# Substitutions in a minibinder against an Fe/B12 periplasmic-binding protein

The target is an Fe/B12 periplasmic-binding domain-containing protein from an Acidobacteriota bacterium.

Target sequence: MLIARVVVETLPGQVRIVADRMALLSGMGSLCTESDHRLIADWKVPSTGTTEGISEVLQAMNPEIVVVYPTLVSEED

Starting binder sequence: SKFQKKAEFTIWLLEQLIEFIENVTMPASIIKMKNKVKKVINKFKKRAKETEDPESEELRELFKELERLLKELIKAIKEYVKKHPDEVHLKKNQ

Predicted structure:
């Protein structure tokens, strides 16, 4: 398992509803709202995962998301 | 292998969608899709444990079904949540 740090930008004023939905997901941790439109979370994901798949799922669940910036924190070849 | 990596991640993505569906109010059509996805995941895992060939044709066919279901489930959830954003709320008290 790896940690994916996801920075999520939402429509203004929509960060809380997105954060509440993200908190439902297994392995989701360290969820912090930085503003009314931006949050950061650390998501425990399979080491076989891709940033594209992670982003697609988050956006499917949350139409208020404008963009997701995923970064894998620990990656080993 | 590439197949094993894709299968593992595809199943994990589907399991995240299932978790979301089980904790949010969803229409019967999406719940039916979730139940179908659960059945195919369980079948894939069972066959993968039984086989000596982790890249068998049977597993590849099950994986193709899982990929199709992933795309369909993502599409269905996106459409529902977009149309009913105020109906997508937590079932659990946390």
């Amino acid at each position: 398992m790896l940690i994916a740090r996801v920075v999520v930008e939402t429509l203004p004023g929509q960060v809380r509803i997105v954060a509440d939905r993200m908190a439902l997901l297994s392995g989701m941790g360290s969820l912090c709202t930085e503003s009314d439109h931006r949050l950061i979370a650390d998501w425990k994901v399979p080491s076989t995962g891709t940033t594209e798949g992670i982003s697609e799922v988050l956006q499917a669940m949350n139409p208020e998301i404008v963009v997701v910036y995923p970064t894998l924190v620990s990656e080993e070849d | 292998s590439k197949f094993q990596k894709k299968a593992e991640f595809t199943i994990w993505l589907l399991e995240q969608l299932i978790e979301f569906i089980e904790n949010v109010t969803m229409p019967a059509s999406i719940i039916k899709m979730k139940n179908k996805v659960k059945k195919v995941i369980n079948k894939f895992k069972k066959r993968a444990k039984e086989t000596e060939d982790p890249e068998s044709e049977e597993l590849r066919e099950l994986f193709k079904e899982l990929e199709r279901l992933l795309k369909e489930l993502i599409k269905a959830i996106k459409e529902y949540v977009k149309k009913h954003p105020d109906e997508v709320h937590l079932k659990k008290n946390q």

All structures and binding effects here, however believable, are computed rather than measured.

## 1. F to N at position 20

Changing F to N at position 20, in the binder's first helix, sharply decreases predicted affinity. F20 rests against target R21 and M61, a surface that a small polar amide probably covers poorly. The variant cannot be placed reliably on the target, so its contacts are unknown and the starting design stays.

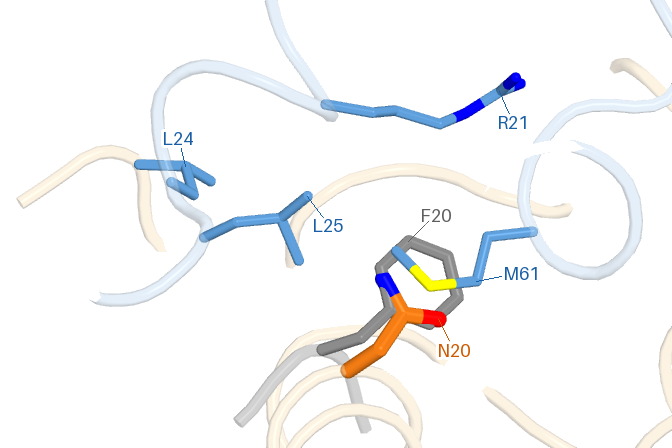
F to N at position 20 near target R21 and M61, with the old side chain gray, the new one orange and target residues blue. Each close-up shows one of several predicted models, with close polar atoms joined by dashes; only those that persist from model to model count as bonds in the text.

## 2. L to Y at position 13

With Y replacing L at position 13, also in helix 1, predicted affinity is lower. Leucine lies against target G53 and V57. Tyrosine keeps V57 and hydrogen-bonds to the backbone of target E56, but binder F9 loses target T50 and binder I74 loses E56. The larger ring may crowd its neighbors, and leucine is retained.

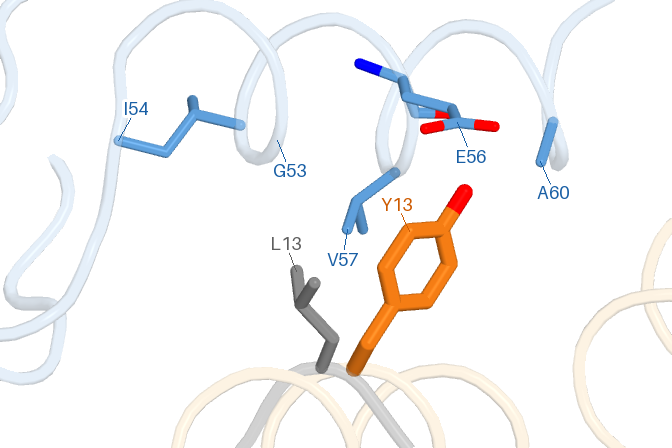
L to Y at position 13, beside target G53, E56 and V57.

## 3. Positions 20, 63 and 81

Combining F to L at position 20, F to L at position 63 and V to M at position 81 leaves predicted binding essentially unchanged. Binder L20 keeps target M61 but loses R21, while M81 in helix 3 adds target R21 and M61 to valine's contact with P63. Neither residue at 63 consistently touches the target. Gains may offset losses, and the variant is not kept.

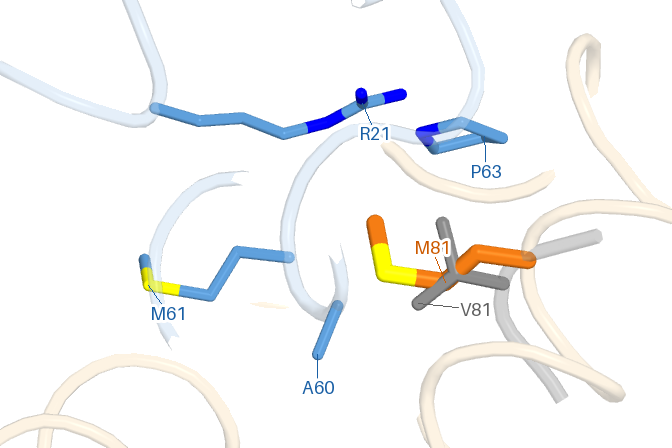
V to M at position 81, near target R21, M61 and P63.

## 4. Positions 17, 19 and 74

Together, L to Y at position 17, E to H at position 19 and I to L at position 74 are predicted to be harmful. In helix 1, Y17 adds target A60 to V57 and M61, and H19 hydrogen-bonds to the backbone of target L24, which glutamate only grazes. Position 74 still meets target E56, but binder L13 loses target G53. No single substitution can be blamed, and all are dropped.

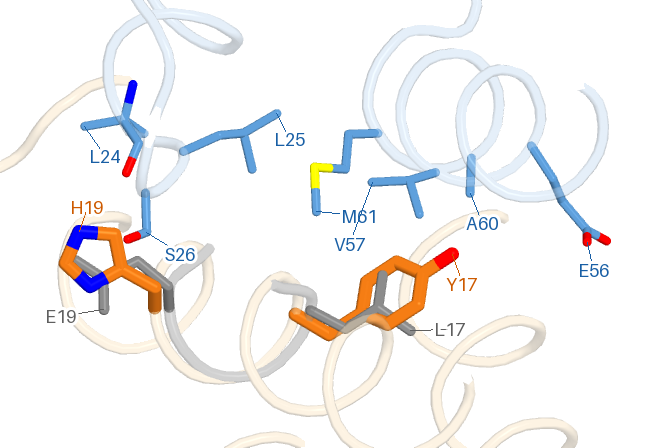
L to Y at position 17 and E to H at position 19, with target L24, L25, V57, A60 and M61.

## 5. K to R at position 78

Predicted affinity stays about level after K to R at position 78, in helix 3. Both long, positive side chains lean on target A60, which may make them interchangeable, although binder V88 loses target R21. Lysine stays.

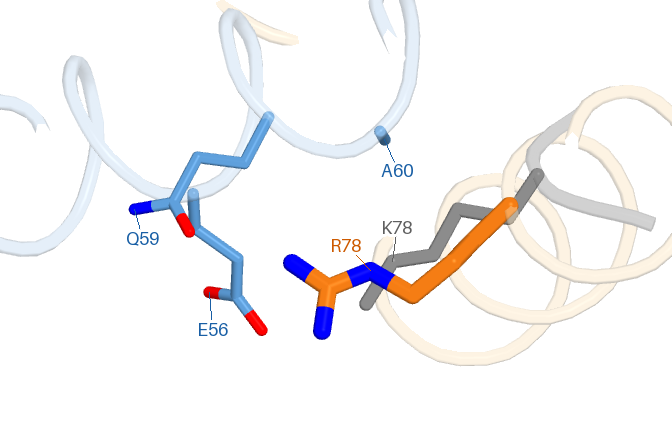
K to R at position 78, near target E56, Q59 and A60.

## 6. F to E at position 20

The variant with F to E at position 20 is expected to be a weaker binder. Glutamate keeps target M61 and trades R21 for L25, while binder V24, M26 and I77 also come to touch M61. These additions apparently cannot make up for exchanging a broad hydrophobic ring for a charge. The starting design is still the best so far.

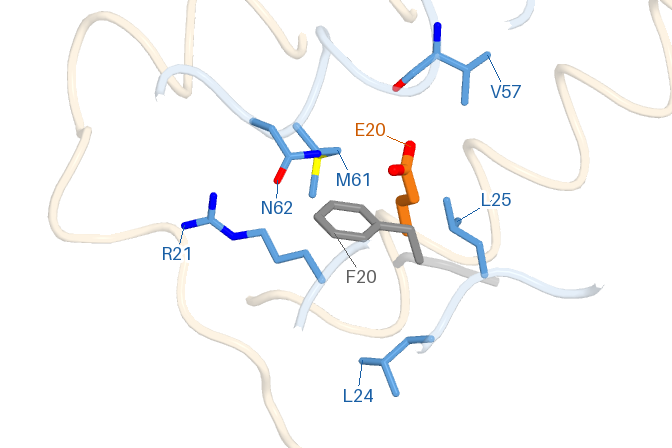
F to E at position 20, among target R21, L25 and M61.

## 7. W to F at position 12

Predicted affinity increases with W to F at position 12, in helix 1. Both rings contact target W43, V45 and P46. Nearby, binder Q16 shifts from target W43 to L25 and S26, hydrogen-bonding to the S26 backbone, while binder K5 and I74 lose some packing. The smaller ring may let the helix settle more comfortably. F12 is carried forward.

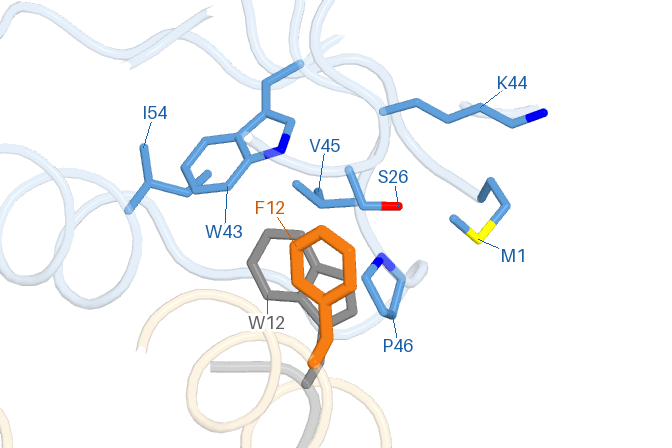
W to F at position 12, beside target W43, V45 and P46.

## 8. Positions 5, 17 and 90

Adding K to R at position 5, L to F at position 17 and L to K at position 90 reduces predicted binding. Binder R5 preserves a backbone hydrogen bond to target T48, and F17 reaches target V57 and A60 as well as M61. However, loop residue K90 loses target D20, and binder Q16 packs against target W43 instead of L25 and S26. The effects cannot be separated, and the variant is set aside.

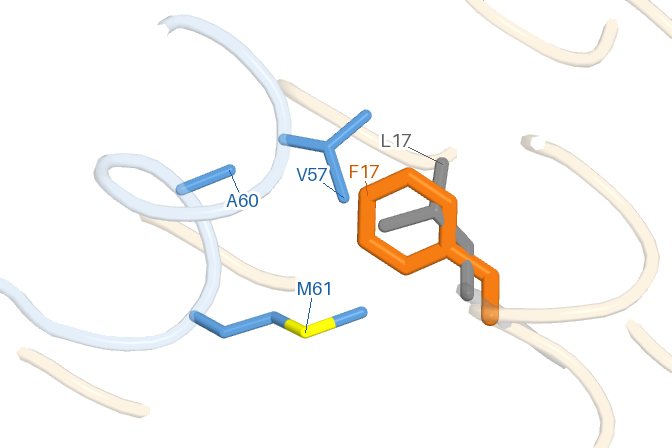
L to F at position 17, with target V57, A60 and M61.

## 9. Positions 6, 13 and 90

With K to Y at position 6, L to H at position 13 and L to F at position 90, predicted affinity is much lower. Beforehand, binder K6 only brushes target T48, L13 covers target G53 and V57, and L90 meets target D20 and L24. The variant yields no trustworthy bound structure and is discarded. A polar histidine at a nonpolar contact is one possible cause.

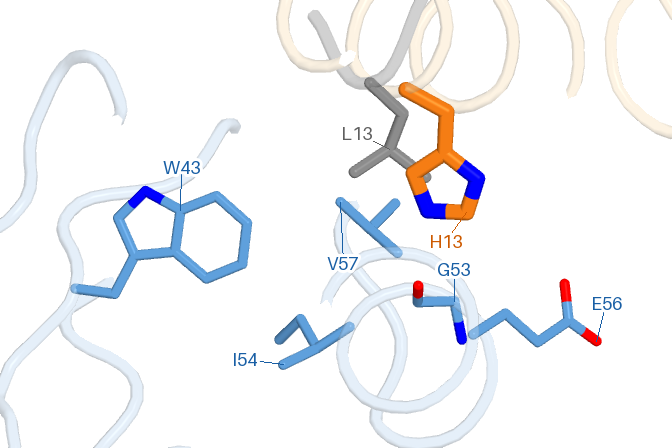
L to H at position 13, near target G53, I54 and V57.

## 10. E to I at position 19

Substituting E to I at position 19 is predicted to be helpful. Glutamate makes no lasting target contact, whereas isoleucine meets target L24, plausibly extending the hydrophobic face of helix 1. Binder Q16, I74 and V88 also regain target W43, E56 and R21, respectively. I19 joins F12 in the best design so far.

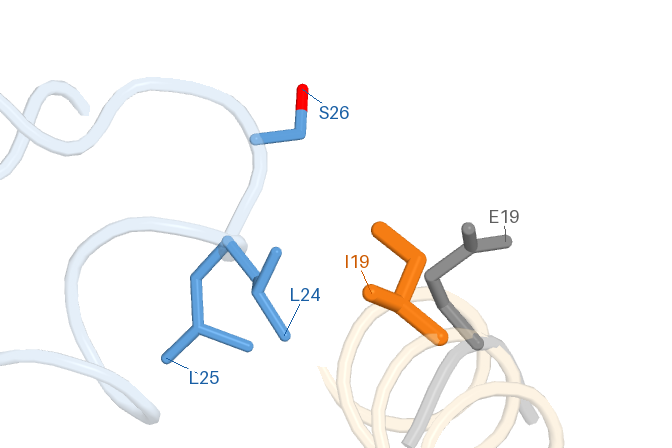
E to I at position 19, beside target L24, L25 and S26.

## 11. Q to H at position 16

Predicted affinity decreases with Q to H at position 16, in helix 1. Histidine preserves glutamine's contacts with target S26 and W43, including the backbone hydrogen bond, and adds L25. Yet binder E8, I19 and V88 lose packing against target P46, L24 and R21, respectively. The rigid ring may make its bond at the expense of the surrounding fit, and glutamine remains.

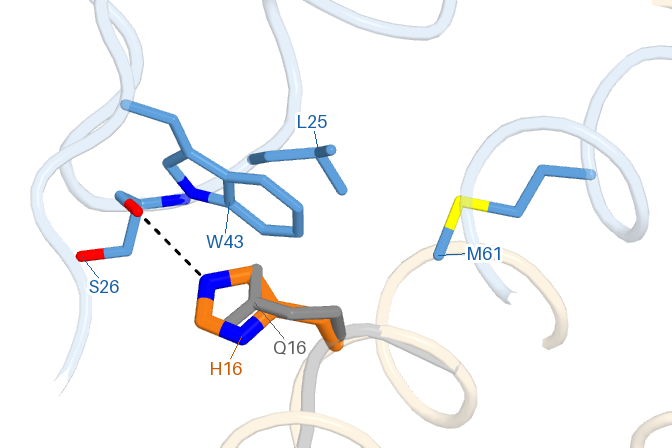
Q to H at position 16, with target L25, S26 and W43.

## 12. M to L at position 26

The substitution M to L at position 26, in a binder loop, is predicted to be harmless but offers no clear gain. Neither side chain steadily engages the target, which probably explains why. Methionine is kept.

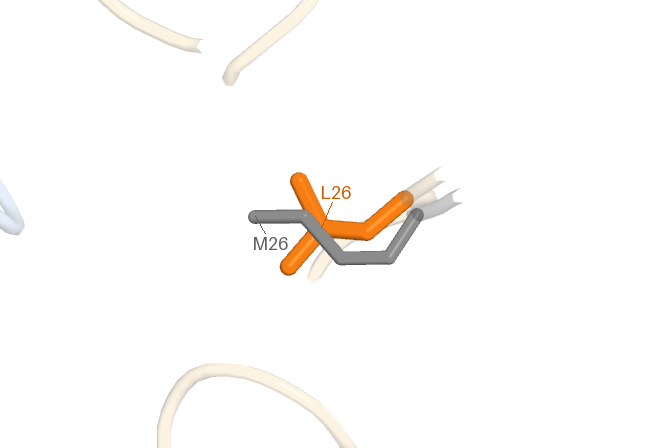
M to L at position 26, with no target residue near enough to show.

## 13. F to L at position 20

Made alone on the best design so far, F to L at position 20 lowers predicted affinity. The contacts do not explain this: here phenylalanine touches target M61, while leucine touches both M61 and R21. The ring's broader surface may matter, a cost that the other substitutions or different background in variant 3 could have masked. F20 stays.

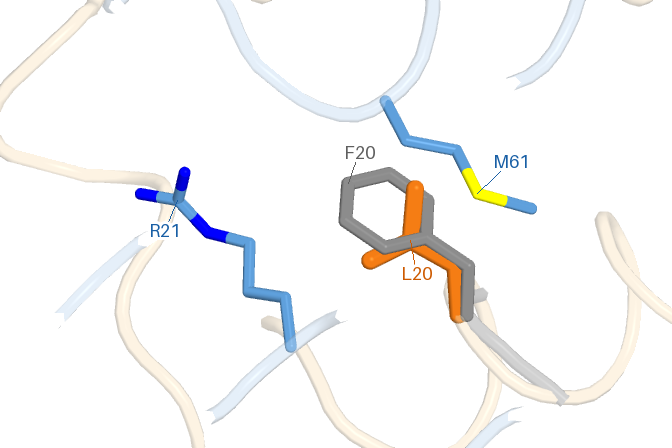
F to L at position 20, beside target R21 and M61.

## 14. L to W at position 13

Predicted binding is greatly reduced by L to W at position 13. Tryptophan keeps target V57 but leaves G53 for W43, V45 and I54. Binder K5 loses its backbone hydrogen bond to target T48, and binder F9 loses target G49 and T50. As with tyrosine, extra bulk seems to disturb the start of helix 1, and leucine is kept.

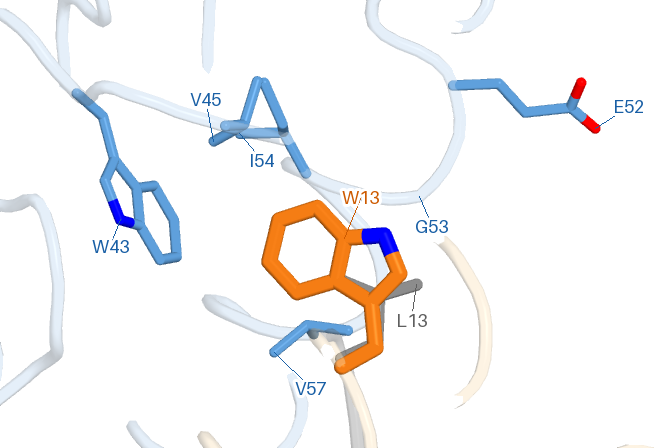
L to W at position 13, among target W43, V45, I54 and V57.

## 15. Positions 9, 81 and 90

A variant with F to M at position 9, V to M at position 81 and L to I at position 90 is expected to be a stronger binder. In helix 1, M9 keeps target I54 and gains P46, giving up T48, G49, T50 and G53. Binder M81 again spans target R21, M61 and P63, while I90 holds target D20 and L24 but releases R21. Flexible methionines may fit these surfaces better, but the credit belongs to the set, which is carried forward.

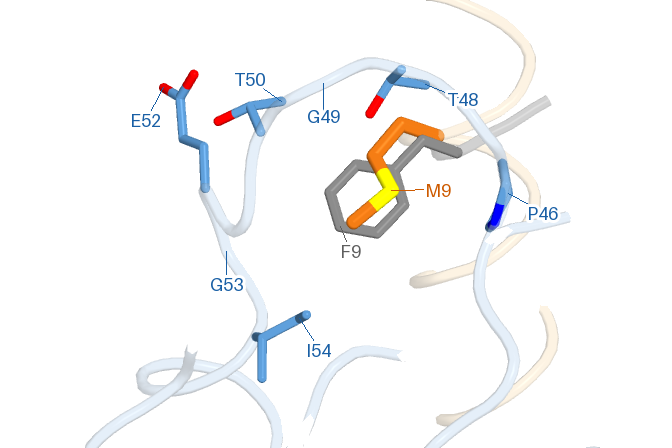
F to M at position 9, near target P46, T48, G53 and I54.

## 16. F to A at position 12

Changing F to A at position 12 is predicted to be harmful. Alanine retains target P46 but loses W43 and V45, and binder M9 slips off P46. A methyl group appears too small for a patch that either aromatic ring can cover. F12 remains.

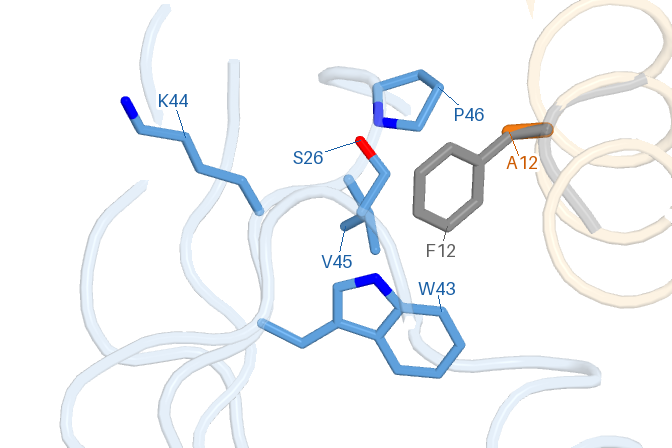
F to A at position 12, beside target W43, V45 and P46.

## The resulting design and what the target favors

Variant 15 is the best overall, with much higher predicted affinity than the start and a confidently modelled interface. Its substitutions give it M9, F12, I19, M81 and I90.

Final binder sequence: SKFQKKAEMTIFLLEQLIIFIENVTMPASIIKMKNKVKKVINKFKKRAKETEDPESEELRELFKELERLLKELIKAIKEYMKKHPDEVHIKKNQ

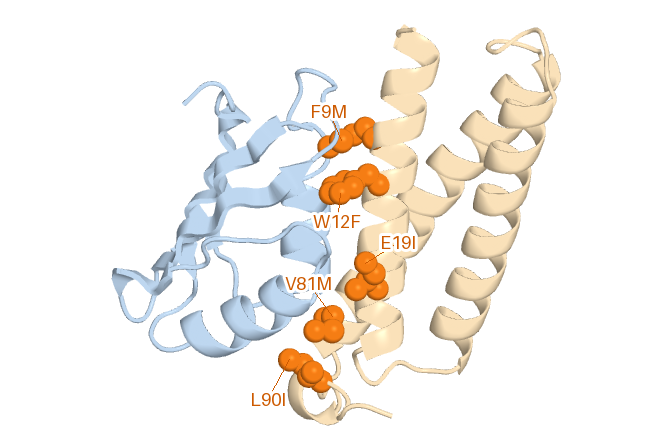
The final complex, with the target pale blue, the binder pale orange and side chains that differ from the start as orange spheres.

The predictions favor a mostly hydrophobic face on binder helix 1, with carefully sized side chains. Position 12 prefers phenylalanine to tryptophan or alanine against target W43, V45 and P46. Position 13 favors compact leucine against target G53 and V57, and position 20 favors phenylalanine against target R21 and M61. Glutamine at 16 supplies a hydrogen bond to the target S26 backbone, and isoleucine is preferred to glutamate at 19.

Binder helix 3 adds support through I74, K78 and M81, with arginine tolerated at 78, while loop residue I90 covers target D20 and L24. Binder M9, M81 and I90 are favored as a group.

The predictions argue against bulky rings at 13, alanine at 12, histidine at 16, and smaller or polar residues at 20. Aromatics at 17 are also suspect, though tested only in combinations. An added contact or hydrogen bond does not ensure higher predicted affinity, especially when its neighbors lose their fit.